The surface of the target that the binder covered was a patch of short strand segments and neighboring loops, mixing aromatic, aliphatic and acidic side chains. The target was a permease from Micrococcales, possibly just one domain of it, and the binder was a 115-residue nanobody. Every structure and binding effect described here was predicted by computation, and none was measured.

Target sequence: MFDQAAVRITASTGLTLEFEQSFPYGPDDPYVSGMLVRAVGDHLQVEQRIILSLGSGGLSAFLYGLYDEFRGWAGERTWQSLEDELRVVARHDGHVHLRWEVTNRPYDDDSWTFSTTTHHGAGEDLRRIADAFHALLDTST

Starting nanobody: QVQLQESGGGLVQPGGSLRLSCAASGSVSSFALTGWYRQPPGKQREWVATILRDGELLYADSVKGRFAISRDNAKNTVYLQMNDLKPEDTAVYYCNALFRRRYSWGQGTQVTVSS

Folding the sequences together gives this model.
């Protein structure tokens, strides 16, 4: 039975990213949690486990930070997961562009990387996404 | 496979200080995290402090302001400086590391705070 909440983000191309909480070391591990990311598009399926520290591993805080700067910022803002399986790169040109980079075993020579970009209104769209990740990953168990 | 060895434990008076060391067989700069846990007598193991690969430091509320975690990449060693020690800090202290999705643990070092 699948009873976990999920965060779903759909790109304009129809590609979807779905994020679920995971517990690679059990739900009682006081420090490490995880996330499972699935990307599904035309002729593409990618699935990768992401190791996180302390709930979202800073992902929700990163997104709230982008919301706090809704008027804009220069260059890129980046966040990456504890072992680099997921990297998020944000830029602002009136809207917020999030590039999601997913890498399997980033410490191996034969790793692969997949990336896709999603587009969001600055402000409330980002806050809702940050809220969704907070609810998904920042649970007391 | 990562091997970890703690040292520096001992008997100390309340208010005293100790510095624990955790020597690693691999490059500590490549570990996703390295941290300290402790197991007080008759209790479950509890988290104390962590240093992330990017250098971010995290502490349990009970040790904030008294303990400091640090890392020396050249010596492949992580330290826990423990100041203003209290009887409730008495425990076996373990270091751990997360590398390539696997936790490794040391054998532990005893810290006893007693008057």
């Amino acid at each position: 039975m699948f009873d976990q909440a999920a965060v779903r983000i759909t790109a304009s191309t129809g590609l979807t990213l779905e994020f679920e909480q995971s517990f690679p070391y059990g739900p009682d591990d006081p420090y490490v949690s995880g996330m499972l990311v699935r990307a599904v598009g035309d002729h593409l399926q990618v699935e990768q486990r992401i190791i996180l520290s302390l709930g979202s591993g800073g992902l929700s805080a990163f997104l709230y930070g982008l919301y706090d700067e809704f008027r804009g910022w220069a260059g890129e803002r980046t966040w990456q997961s504890l072992e680099d399986e997921l990297r998020v790169v944000a830029r602002h040109d009136g809207h917020v562009h999030l590039r999601w980079e997913v890498t399997n075993r980033p410490y191996d020579d034969d790793s692969w990387t997949f990336s896709t970009t999603t587009h969001h209104g600055a402000g409330e769209d980002l806050r809702r996404i940050a809220d969704a990740f907070h609810a998904l990953l920042d649970t007391s168990t | 496979q990562v091997q970890l060895q703690e040292s520096g434990g001992g008997l100390v008076q309340p208010g005293g200080s100790l510095r624990l060391s955790c020597a690693a067989s691999g490059s500590v700069s490549s570990f996703a995290l390295t941290g300290w846990y402790r197991q007080p007598p008759g209790k479950q193991r509890e988290w104390v402090a962590t240093i992330l690969r990017d250098g971010e430091l995290l502490y349990a509320d009970s040790v904030k302001g008294r303990f400091a975690i640090s890392r020396d990449n050249a010596k492949n060693t992580v330290y826990l400086q423990m100041n203003d020690l209290k009887p409730e800090d008495t425990a076996v202290y373990y270091c751990n590391a997360l590398f390539r999705r696997r936790y490794s643990w040391g054998q532990g070092t005893q810290v006893t705070v007693s008057s």

At the outset, the binder's CDR3 lay against target Y25, I51, E83, E85 and Y107, while CDR1 and CDR2 met target Y31 and the loop around L82. Each mutant was made from the working design, the best so far, and compared with it.

The first mutant, L33I with R101K, scored about level with the starting design. I33 added target V32 and L82 to its contact with Y31. K101 kept the backbone hydrogen bonds to target Y25 and E83 and the salt bridge to E85, but lost arginine's bond to the R49 backbone. Gains and losses may have canceled, and neither mutation was kept.

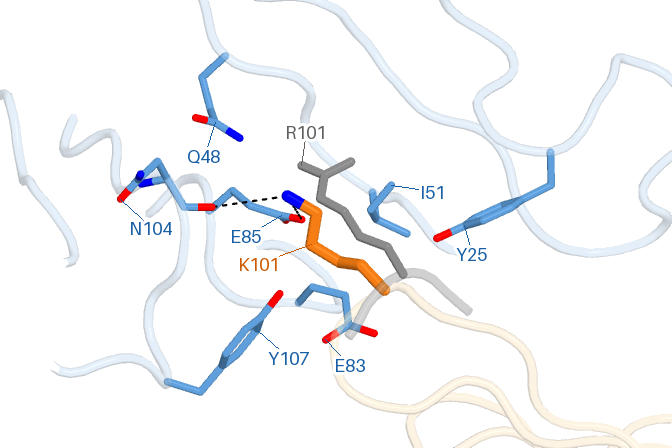
R101K near target Y25, E83 and E85, with the old side chain gray, the new one orange and target residues blue. Here and below, any dashes link polar atoms that lie close in one sampled model; a bond that most other predictions lack is treated as absent in the text.

Combining R53Y with L98F gave a poorer predicted binder. R53 had bonded to the backbone of target L82 and paired with D84, while L98 had rested on target Y25. The mutant could not be placed reliably, so the cost of removing a charge could not be separated from that of adding bulk.

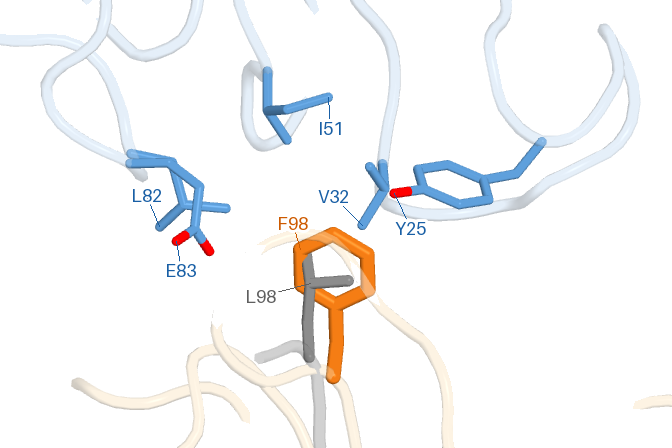
L98F beside target Y25, V32 and I51.

With F99R and Y103K, the nanobody scored far above the starting design. Position 99 only grazed target E83 before and after. Y103 had lain against target Y25 and V32, whereas K103 kept Y25 and formed a salt bridge with D29, a carboxylate that also gained a hydrogen bond from binder Y37. The new charge pair offered a plausible explanation, although this mutant alone could not divide the credit. Both mutations entered the working design.

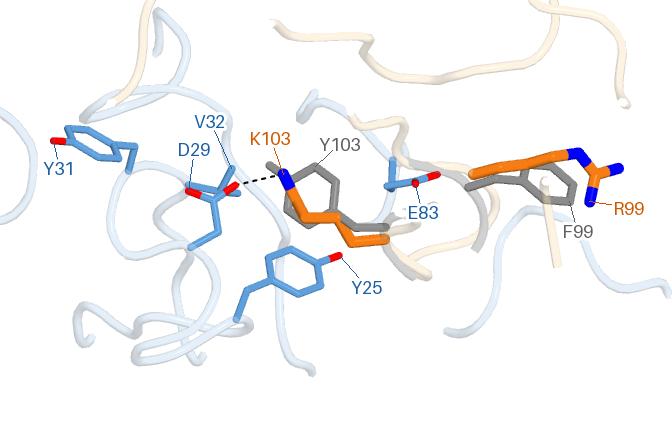
Y103K and F99R with target Y25, D29 and E83.

L98N underperformed the working design by a wide margin in silico. Leucine had sat against target Y25 and E83, and the mutant yielded no trustworthy complex. A shorter, polar amide was probably a poor substitute for hydrocarbon beside the tyrosine ring.

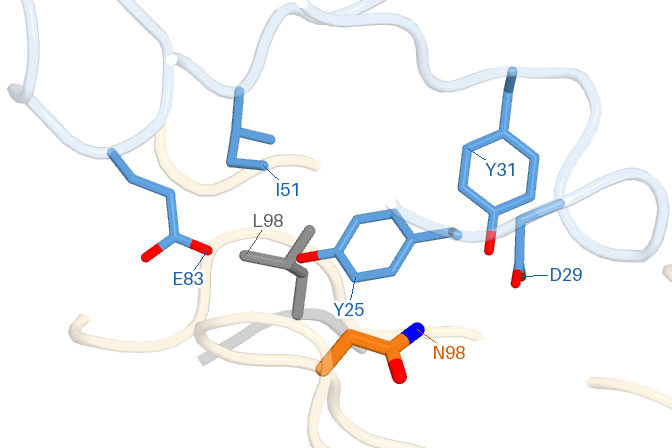
L98N among target Y25, I51 and E83.

L98F, this time alone, made a much poorer predicted binder. Phenylalanine retained target Y25 and E83 and even reached I51, but binder Y37 and R45 lost their hydrogen bonds to target D29 and D28, respectively. The larger ring may have shifted the framework away from that acidic loop.

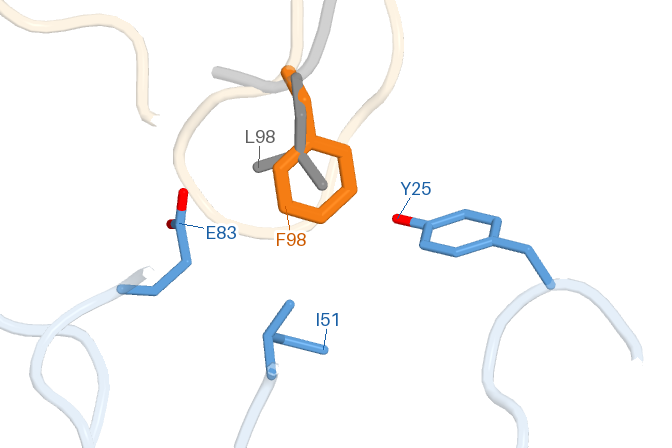
L98F with target Y25, I51 and E83.

The pair L52F and N96L scored far below the working design. F52 turned glancing contacts with target S53 and L82 into closer packing, and position 96 went from brushing target D29 to brushing Y31. Meanwhile, binder Y37 and R45 lost contacts with target D29 and D28. Either extra bulk or the removal of a polar group near that loop could have been responsible.

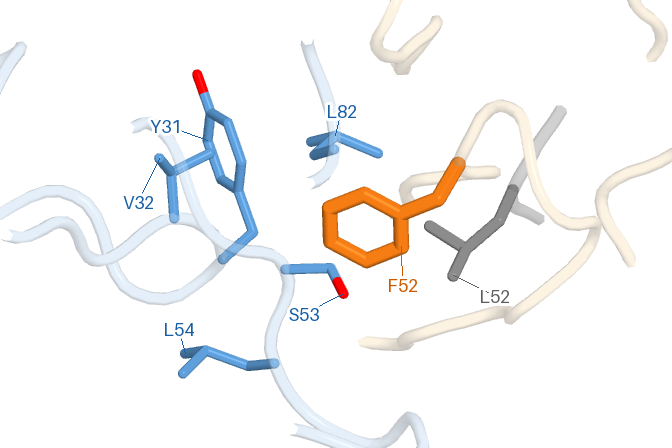
L52F near target S53, L54 and L82.

L33D was a far poorer predicted binder. Aspartate still touched target L82, as leucine had, but binder R45 lost its bond to the backbone of target D28. Pressing a carboxylate against a hydrocarbon side chain, on an already acidic surface, was probably costly.

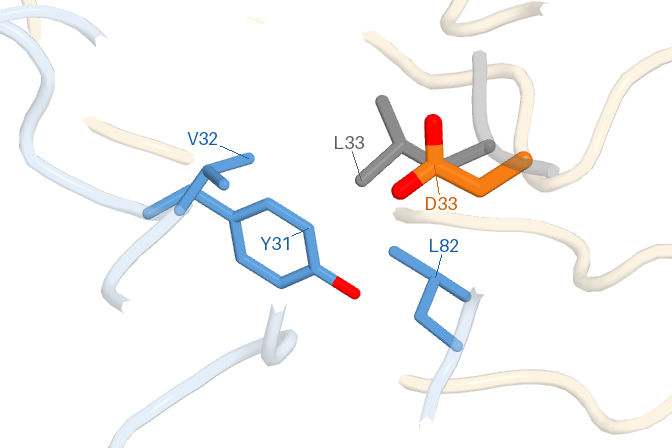
L33D beside target Y31, V32 and L82.

The mutation K103R underperformed heavily in silico. Arginine preserved the contact with target Y25 and the salt bridge to D29, yet no longer packed against that aspartate, and the bond from binder R45 to target D28 disappeared. Positive charge was apparently insufficient, perhaps because the broad guanidinium group fitted less well than lysine's small amine.

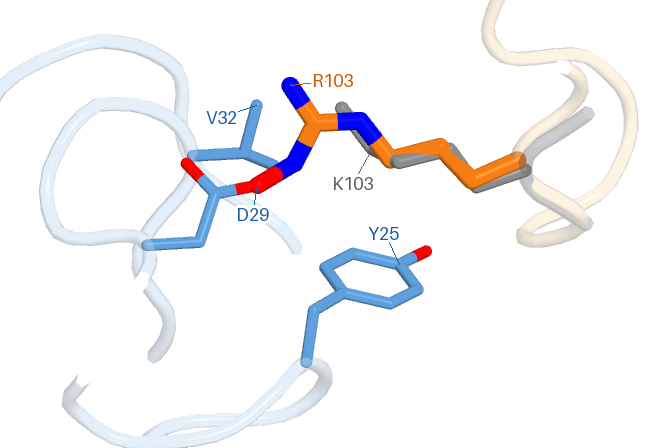
K103R with target Y25, D29 and V32.

L58M scored below the working design. Both side chains leaned on target L54, so the local contacts did not explain the decline. Farther away, binder R45 lost its bond to target D28, and binder R101 its contact with target Y107.

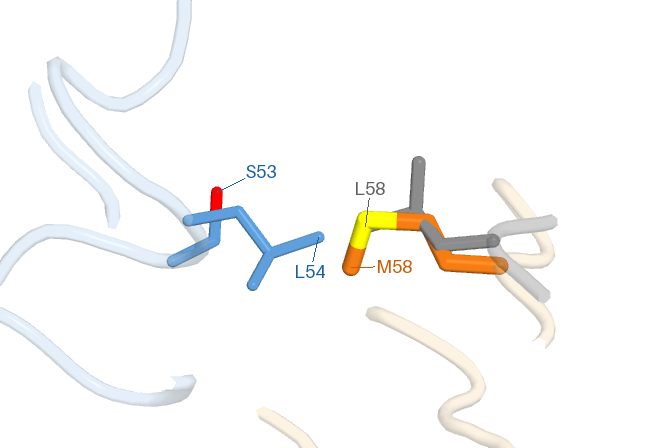
L58M next to target S53 and L54.

R99K left predicted binding essentially unchanged. Either side chain merely skimmed target E83, suggesting that this peripheral position accepted both cations, although binder R100 lost its backbone bond to that glutamate. The working design retained R99.

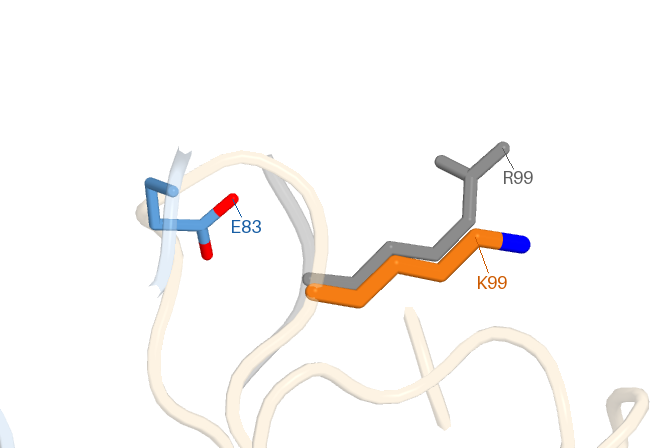
R99K alongside target E83.

The L33W mutant outperformed the working design in silico. Leucine had touched target L82, whereas tryptophan lay against target V32 and S53. The large, mostly nonpolar indole probably filled space that leucine had left open. W33 was carried forward with R99 and K103.

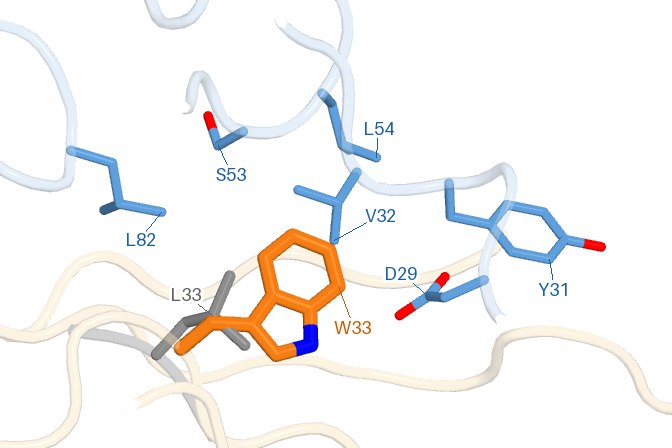
L33W among target V32, S53 and L82.

Together, R101P and R102Y produced a much poorer predicted binder, with no dependable placement on the target. R101 had made backbone hydrogen bonds to target Y25 and E83 and a salt bridge to E85, while binder R102 had hardly touched the target. Proline lacks an amide hydrogen and constrains the backbone, so it may have disrupted the loop, though its effect was not isolated.

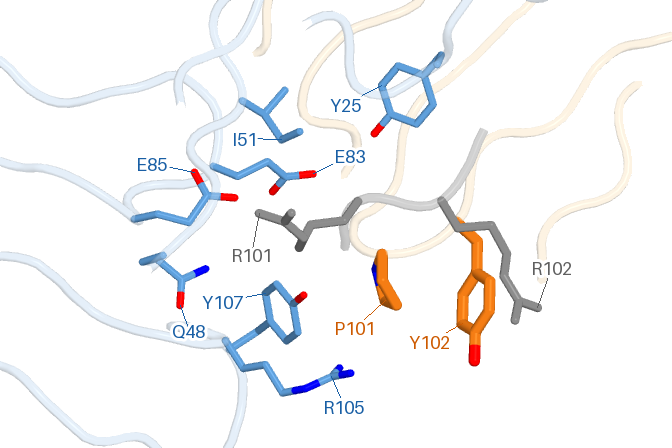
R101P and R102Y, laid onto the earlier design's pose, near target Y25, E83 and E85.

The reversion K103Y scored far below the working design. Tyrosine touched target Y25, D29 and V32 and hydrogen-bonded to D29, but could not replace the salt bridge. Binder R45 and W105 also lost interactions with target D28. This single mutation showed that K103 mattered in its own right, probably by pairing with the acidic loop.

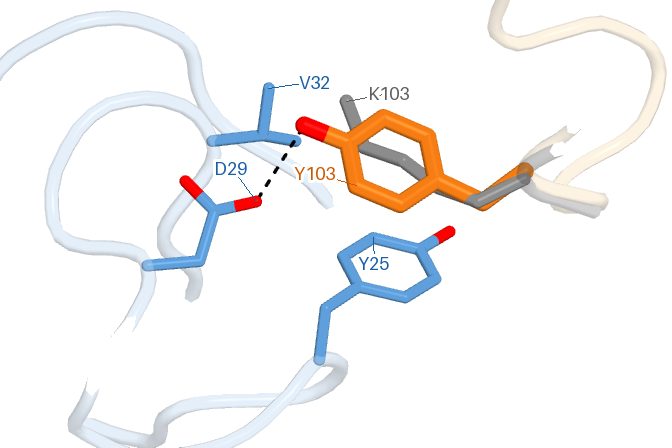
K103Y with target Y25, D29 and V32.

A mutant carrying N96S and R101S greatly underperformed in silico, and its position on the target was uncertain. In the working design, N96 hydrogen-bonded to target D29, and R101 reached target R49, I51, E85 and Y107. Serine may have been too short for either role, but the decline could not be assigned to one position.

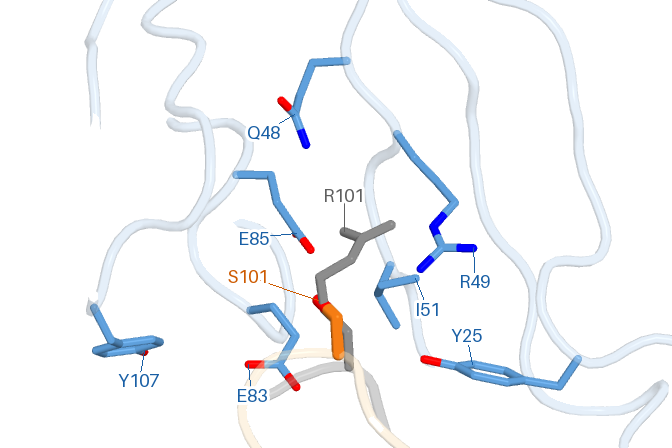
R101S near target R49, I51, E85 and Y107.

R100V with R102H gave a poorer predicted binder. V100 kept the backbone bond to target E83 but lost arginine's contact with Y107, while position 102 stayed at the margin of target Y25. The salt bridge from binder R101 to target E85 also vanished. Lost packing and reduced positive charge near an acidic surface may both have contributed.

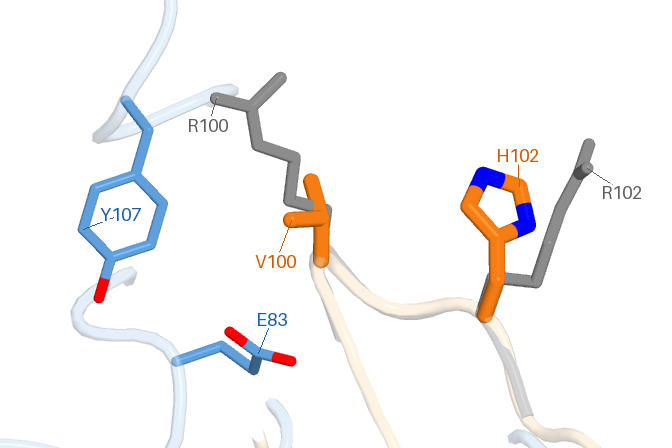
R100V and R102H with target E83 and Y107.

With L98M, the nanobody scored far below the working design. No reliable complex emerged to show what became of leucine's contacts with target Y25 and E83. Since methionine is also nonpolar, the position seemed to need a compact, branched shape as well.

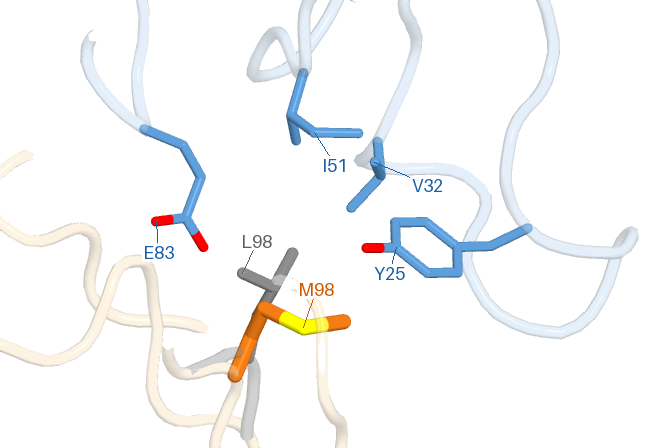
L98M beside target Y25, I51 and E83.

W33Y underperformed sharply in silico and could not be positioned with confidence. Tyrosine's smaller ring and polar hydroxyl may have failed to reproduce the fit of tryptophan against target V32 and S53.

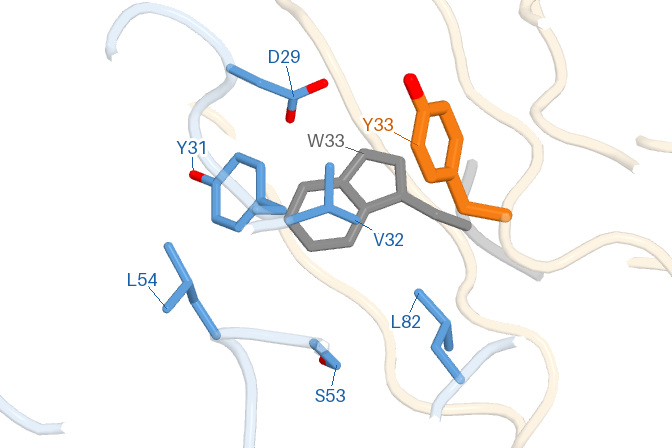
W33Y among target Y31, V32 and S53.

The combination of L98I and R101G scored about the same as the working design. I98 kept target Y25 and exchanged E83 for V32, and binder W33 gained target L82. G101 gave up all of arginine's side-chain contacts but preserved the backbone bonds to target Y25 and E83. Those bonds may have been the essential contribution of position 101, or isoleucine may have offset the loss. Neither mutation was kept.

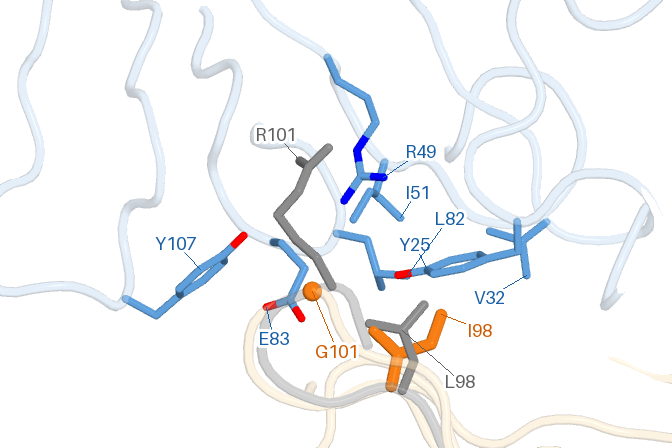
R101G and L98I near target Y25, V32 and E83.

The best design overall carried L33W, F99R and Y103K, and was a far better predicted binder than the starting nanobody.

Final sequence: QVQLQESGGGLVQPGGSLRLSCAASGSVSSFAWTGWYRQPPGKQREWVATILRDGELLYADSVKGRFAISRDNAKNTVYLQMNDLKPEDTAVYYCNALRRRRKSWGQGTQVTVSS

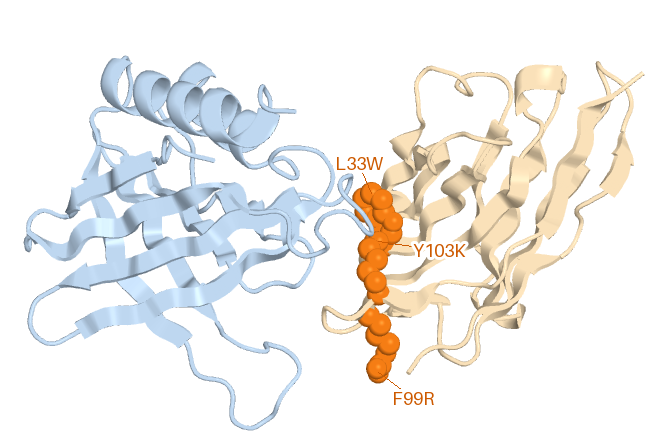
The final complex, with the target pale blue, the binder pale orange and side chains that differ from the start as orange spheres.

The predictions favored a binder that engaged the target's acidic D28 and D29 loop through lysine at position 103, supported by binder Y37, R45, N96 and W105. Many poorer mutants loosened this network, even from a distance. They also favored tryptophan at 33, against target V32 and S53, and a branched aliphatic residue at 98, against target Y25. The backbone of binder residues 100 and 101 held target E83, and arginine remained at both, although lysine and glycine were tolerated at 101 alongside other mutations. Binder position 99 accepted arginine or lysine.

The choices to avoid, by the same predictions, were aspartate or tyrosine at 33, methionine at 58, asparagine, phenylalanine or methionine at 98, and arginine or tyrosine at 103. Proline or serine at 101 and replacements of N96 were suspect, but were tested only in pairs. At binder positions 33, 98 and 103, keeping the chemical class was not enough, and this target appeared to require a particular shape as well.